The binder covers a patch where the N-terminal tail of its target, a redox-active protein of the C_GCAxxG_C_C family from Porphyromonadaceae, lies beside helices bearing both hydrophobic and charged side chains. The binder itself is a three-helix minibinder of 66 residues.

Target sequence: MVKSIDFFHAKPENWNCAQAVQKGFQQITGLTDEEIELQYRPKGGGRAEEGLCGALYAAEQIAKEKGLPSIKQEFIAKAGGCTCKCLKQELQFPCADSVNLAEELLTARLVEKLKGK

Starting binder: NELKEKFFILRRAYSLMIDAEIRKNGGRNTRMLRELRRMYKELKEMDKEKDYSIMRRRFKKFMKKL

All structures and binding effects here are model predictions, and experiments might show something different. Each variant is compared with the baseline, the best design up to that point.

## L10V

L10, on the binder's first helix, rests against target L114. Swapping it for valine is predicted to be strongly deleterious, and no reliable bound arrangement emerges. Valine is shorter and branches next to the backbone, so it may both lose reach and weaken the helix.

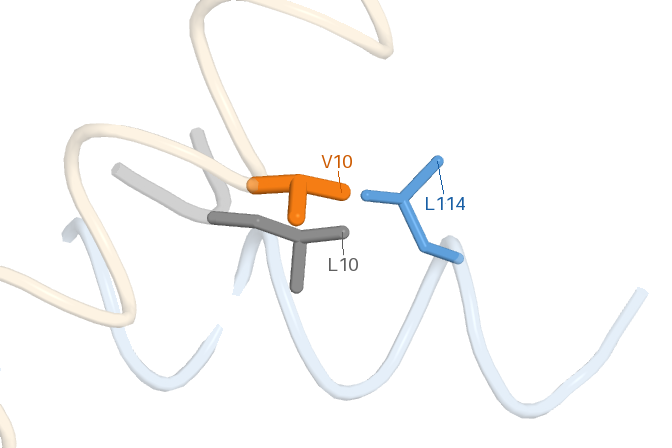
L10V beside target L114, with the old side chain gray, the new one orange and target residues blue. These views use one predicted model apiece and draw its polar contacts as dashes; a bond that most other predictions lack is treated as absent in the text.

## A13I

Isoleucine replaces a first-helix alanine that only grazes target T107 and V111. The predicted effect is strongly deleterious, leaving no convincing complex. There is probably too little room here for a bulky, branched side chain.

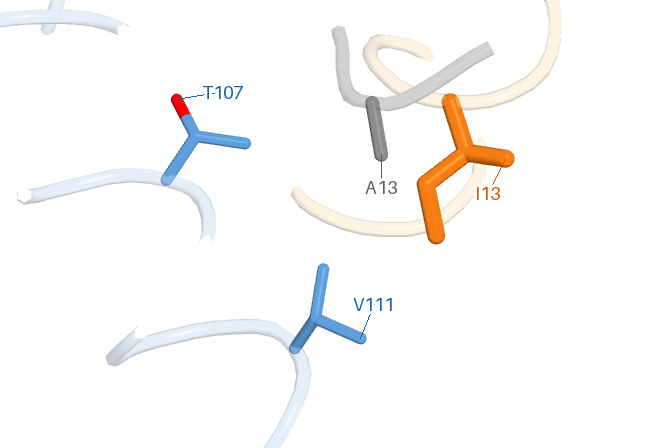
A13I with target T107 and V111.

## Y40A

From the second helix, binder Y40 leans on target M1. Trimming it to alanine is predicted to be neutral. The contact disappears, which suggests it contributes little, perhaps because several other binder residues also touch M1.

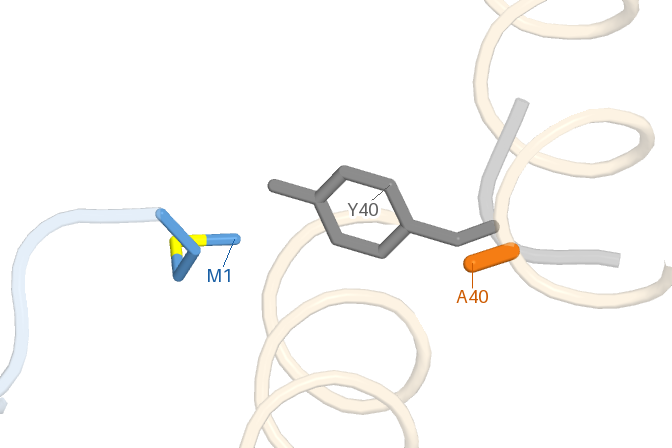
Y40A with target M1.

## F8Y

This edit adds a hydroxyl to a first-helix ring lying against target M1, Q27 and I28. It is predicted to be deleterious. Tyrosine keeps those contacts and hydrogen-bonds to the target's G24 backbone, while binder R12 gains target F25. The new bond may not repay the cost of stripping water from the hydroxyl.

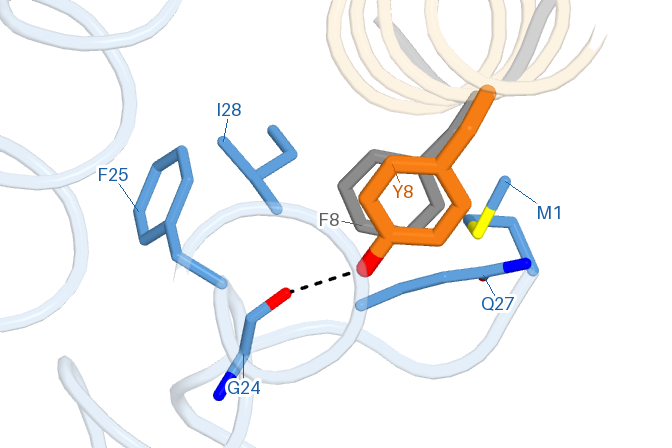
F8Y among target M1, G24, F25, Q27 and I28.

## K4L

Near the start of the first helix, binder K4 brushes target Q27. Leucine here is predicted to be deleterious. It finds no lasting partner, and binder F8 loses target Q27 and I28. That loss may outweigh the new contacts of binder I9 and A20 with target I28 and E104, respectively.

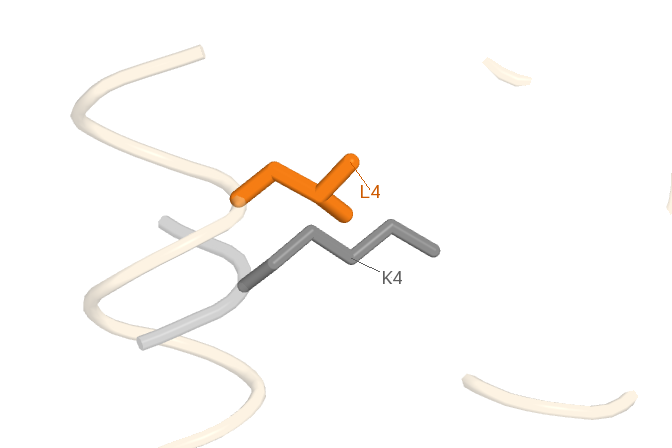
K4L, with no target residue near enough to show.

## D19N

Farther along that helix, binder D19 forms a salt bridge with target K3. The prediction for uncharged asparagine is neutral. It scarcely reaches K3, and binder S15 slips off target M1. The bridge seems dispensable, as ion pairs exposed to water often are.

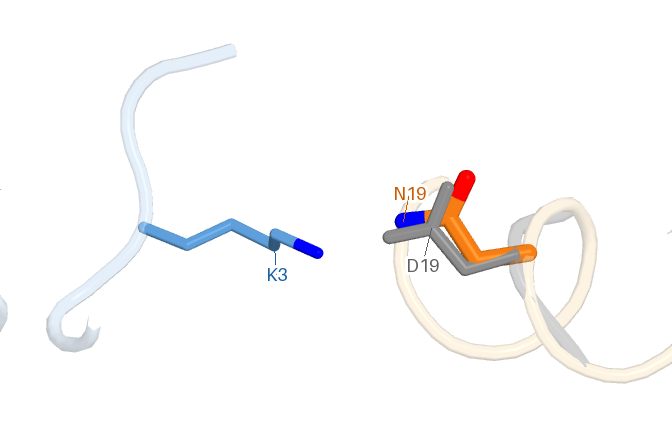
D19N with target K3.

## F8V

Valine replaces the ring that meets target M1, Q27 and I28, a change predicted to be deleterious. It holds Q27 and I28 but loses M1, while binder R12 picks up target F25. A small side chain probably fills this site less well.

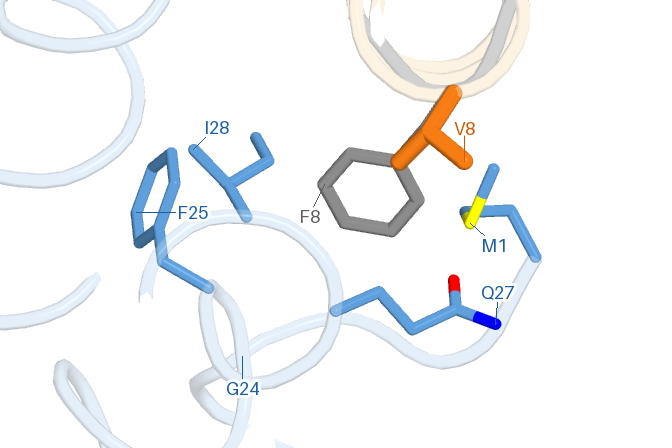
F8V among target M1, G24, F25, Q27 and I28.

## R12V

R12, midway along the binder's first helix, touches target M1, K3 and T107, hydrogen-bonds to the V2 and G24 backbones, and pairs with E103. Cutting it back to valine is predicted to be neutral. Only the M1 and T107 contacts survive. Arginine's polar network may barely cover the cost of dehydrating and immobilizing it.

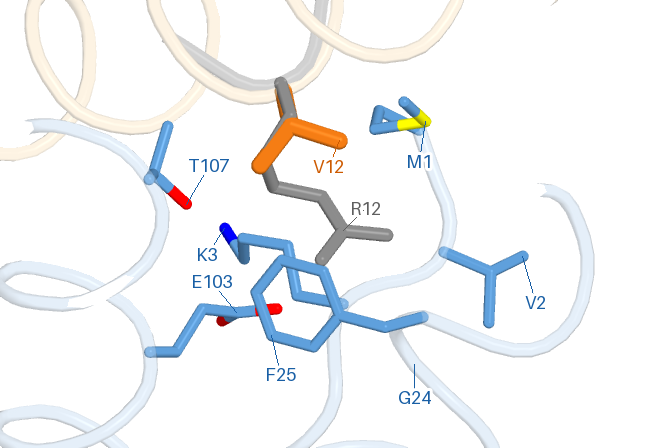
R12V with target M1, V2, K3, G24, E103 and T107.

## E5D

Binder E5, on the first helix, sits against target I28, and aspartate shortens it by one carbon. The edit is predicted to be beneficial and joins the baseline. D5 still touches I28, the backbone of binder K4 now hydrogen-bonds to target Q27, and binder S15 stops resting on target M1. The shorter acid may let this end of the helix settle closer.

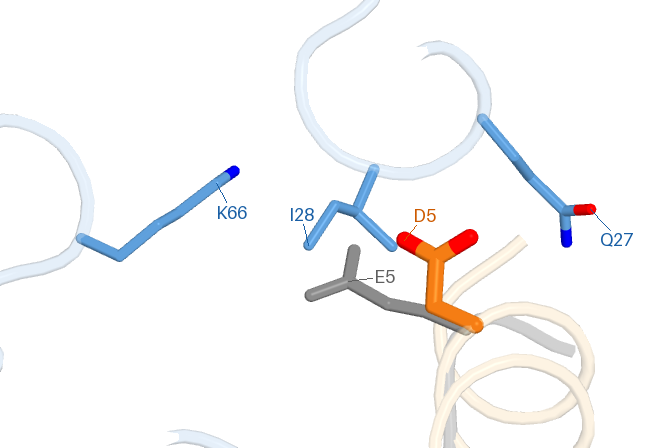
E5D with target Q27, I28 and K66.

## R12K

Lysine keeps the charge of the arginine that spans the target's tail, G24, E103 and T107. This variant is predicted to be beneficial, making E5D+R12K the baseline. K12 retains the G24 hydrogen bond and E103 salt bridge, adds target F25, and releases the tail and T107. A slimmer side chain plausibly makes the polar contacts with less crowding.

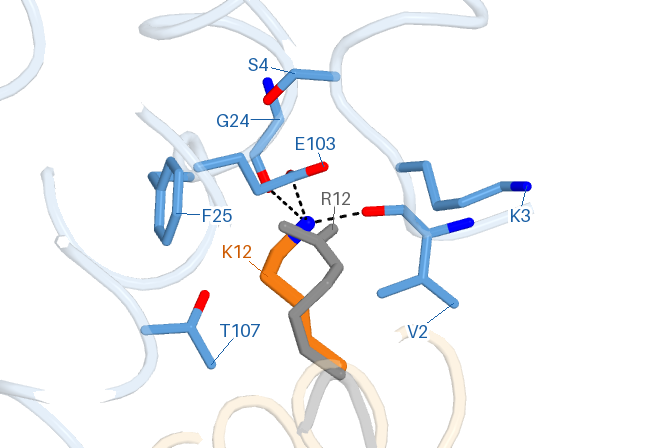
R12K with target V2, K3, G24, F25, E103 and T107.

## N29E

N29 lies in a binder loop with no persistent target contact. Glutamate is predicted to be neutral here. It finds no partner either, so the added charge probably goes unnoticed at the interface.

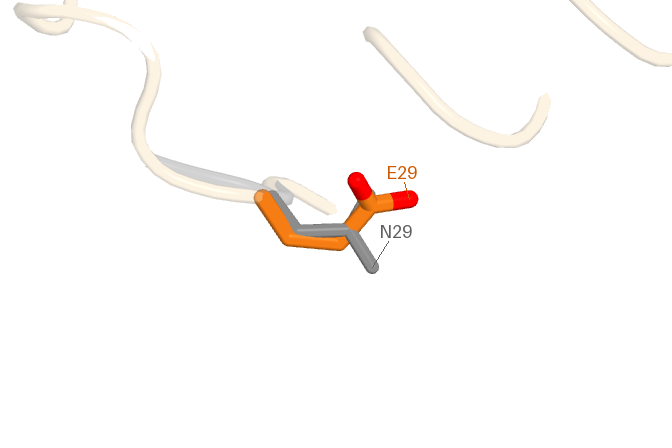
N29E, with no target residue close enough to draw.

## K12W

Tryptophan replaces the lysine that engages target G24, F25 and E103. The predicted result is deleterious. W12 hydrogen-bonds to the target's V2 backbone and touches F25 and I28, but the salt bridge is gone and the binder shifts. Binder I9 takes up target I28 as D5 and F8 lose it, and gives up target V111 to binder L10 and M17. The large ring seems to displace its neighbors.

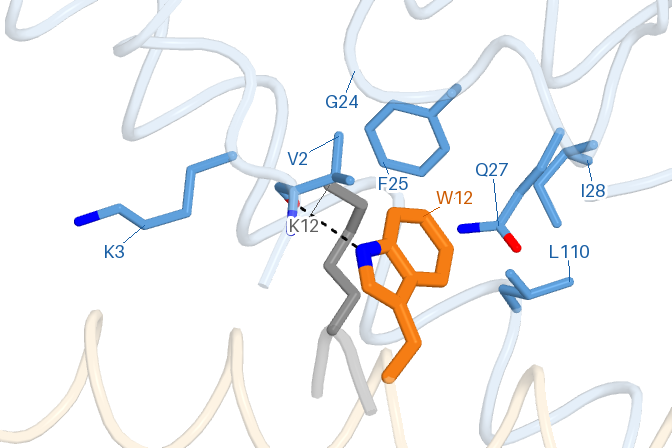
K12W with target V2, G24, F25 and I28.

## M63D

In the baseline, M63 on the binder's third helix lies against target L114 and K115. Aspartate is predicted to be deleterious. It holds neither residue, and although binder F59 gains target L114, binder I9 loses L114 and binder L16 loses target E103. A short acid is probably poor cover for this nonpolar surface, even with a lysine nearby.

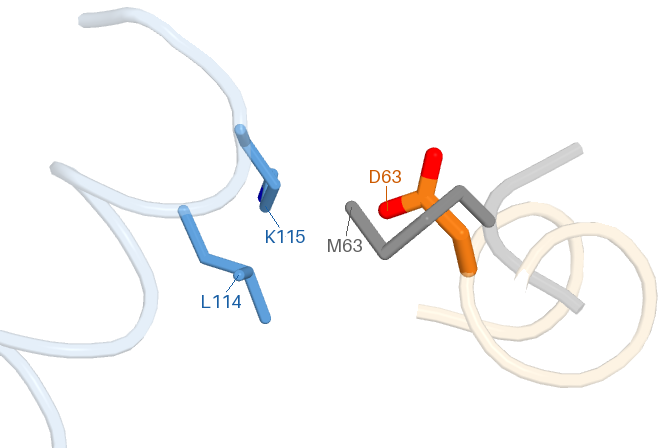
M63D with target L114 and K115.

## Y52R

Binder Y52, also on the third helix, has no regular target partner. Changing it to arginine is predicted to be neutral. R52 stays unengaged, while binder F59 replaces L10 against target L114, apparently an even trade.

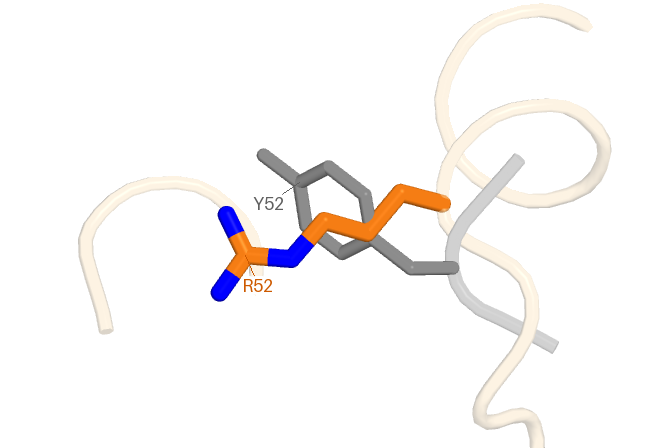
Y52R, with no target residue within drawing range.

## I9E

On the first helix, binder I9 nestles among target L110, V111 and L114. Glutamate is predicted to be strongly deleterious, and the binder can no longer be placed with confidence. The likely cause is the cost of burying a charge among hydrophobic side chains.

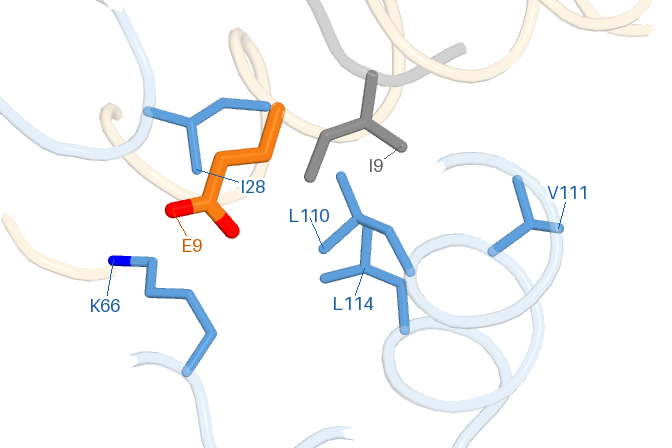
I9E with target I28, L110, V111 and L114.

## F8L

Binder F8 now touches target F25, Q27 and I28. Leucine, hydrophobic but not aromatic, is predicted to be strongly deleterious. It keeps only Q27, and binder D5 loses target I28 too. The site appears to prefer a flat, wholly nonpolar ring, though the changed baseline prevents a direct comparison with valine.

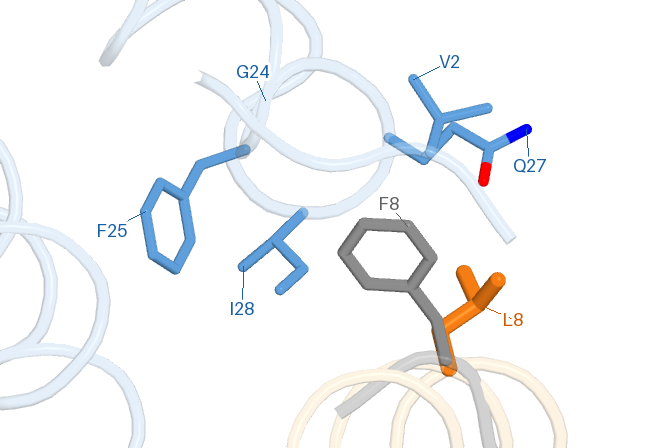
F8L among target V2, G24, F25, Q27 and I28.

## L10M

Methionine takes the place of the leucine against target L114 and is predicted to be neutral. It keeps L114 and also reaches target V111. Set beside the valine variant, this suggests the position needs enough length, with no branch next to the backbone.

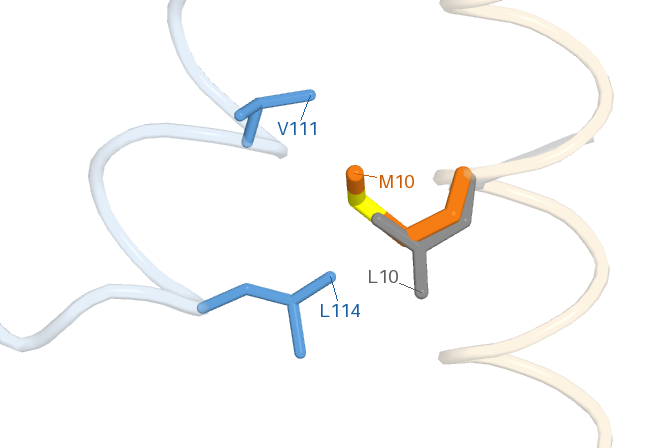
L10M with target V111 and L114.

## F7L

Binder F7 sits on the first helix without any sustained target contact. Leucine is predicted to be beneficial and is carried forward. It has no stable partner either, so direct contacts do not explain the gain.

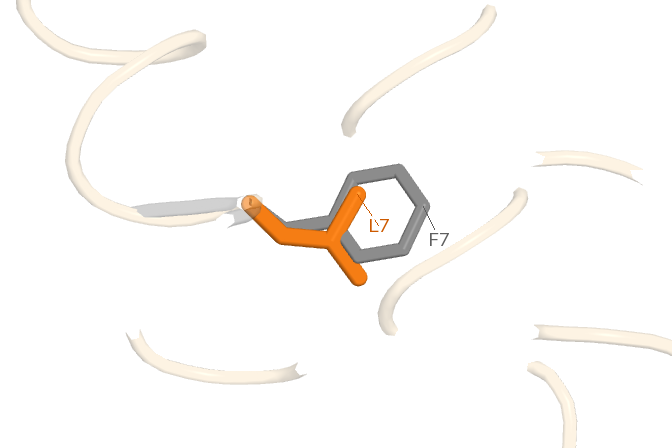
F7L, with no target residue near enough to appear.

## L66E

The binder's last residue, L66, has no consistent hold on the target. The prediction for glutamate is neutral, so the baseline stands. E66 forms a salt bridge with target K115, probably worth little at a mobile chain end.

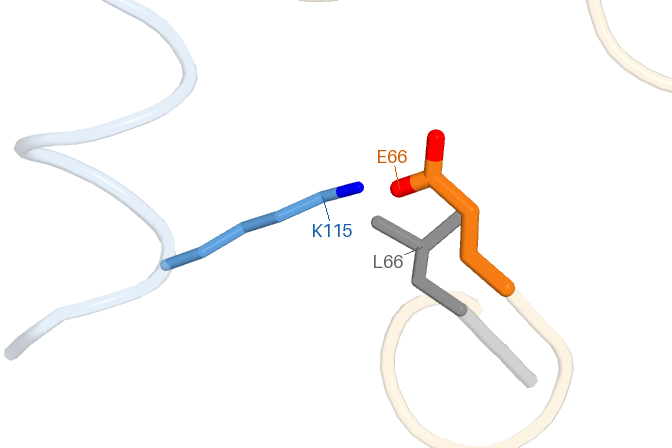
L66E with target K115.

## What the target wants

The best design is E5D+R12K+F7L, which is predicted to be far better than the start and has a confidently modelled interface.

Final binder: NELKDKLFILRKAYSLMIDAEIRKNGGRNTRMLRELRRMYKELKEMDKEKDYSIMRRRFKKFMKKL

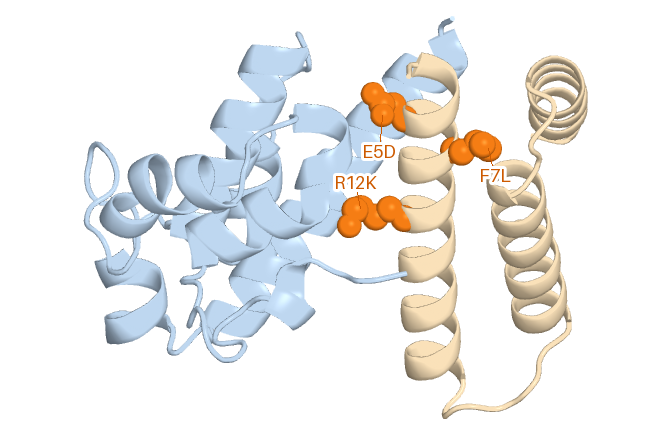
The final complex, with the target pale blue, the binder pale orange and the side chains changed by E5D+R12K+F7L as orange spheres.

The predictions favor a hydrophobic core on the binder's first helix. That means phenylalanine at 8 against target M1, F25, Q27 and I28, isoleucine at 9 among target L110, V111 and L114, and leucine or methionine at 10. From the third helix, methionine at 63 covers target L114 and K115.

Around that core, they favor lysine at 4, aspartate at 5, leucine at 7 and a small alanine at 13. Lysine does best at 12, reaching the target's G24 backbone and E103, although the valine variant suggests that charge there is not essential. The salt bridges from binder positions 19 and 66 and the ring at 40 appear optional.

The changes to avoid, by these predictions, are an acid at 9 or 63, a β-branched residue at 10 or 13, tryptophan at 12, leucine at 4, and even close relatives of phenylalanine at 8.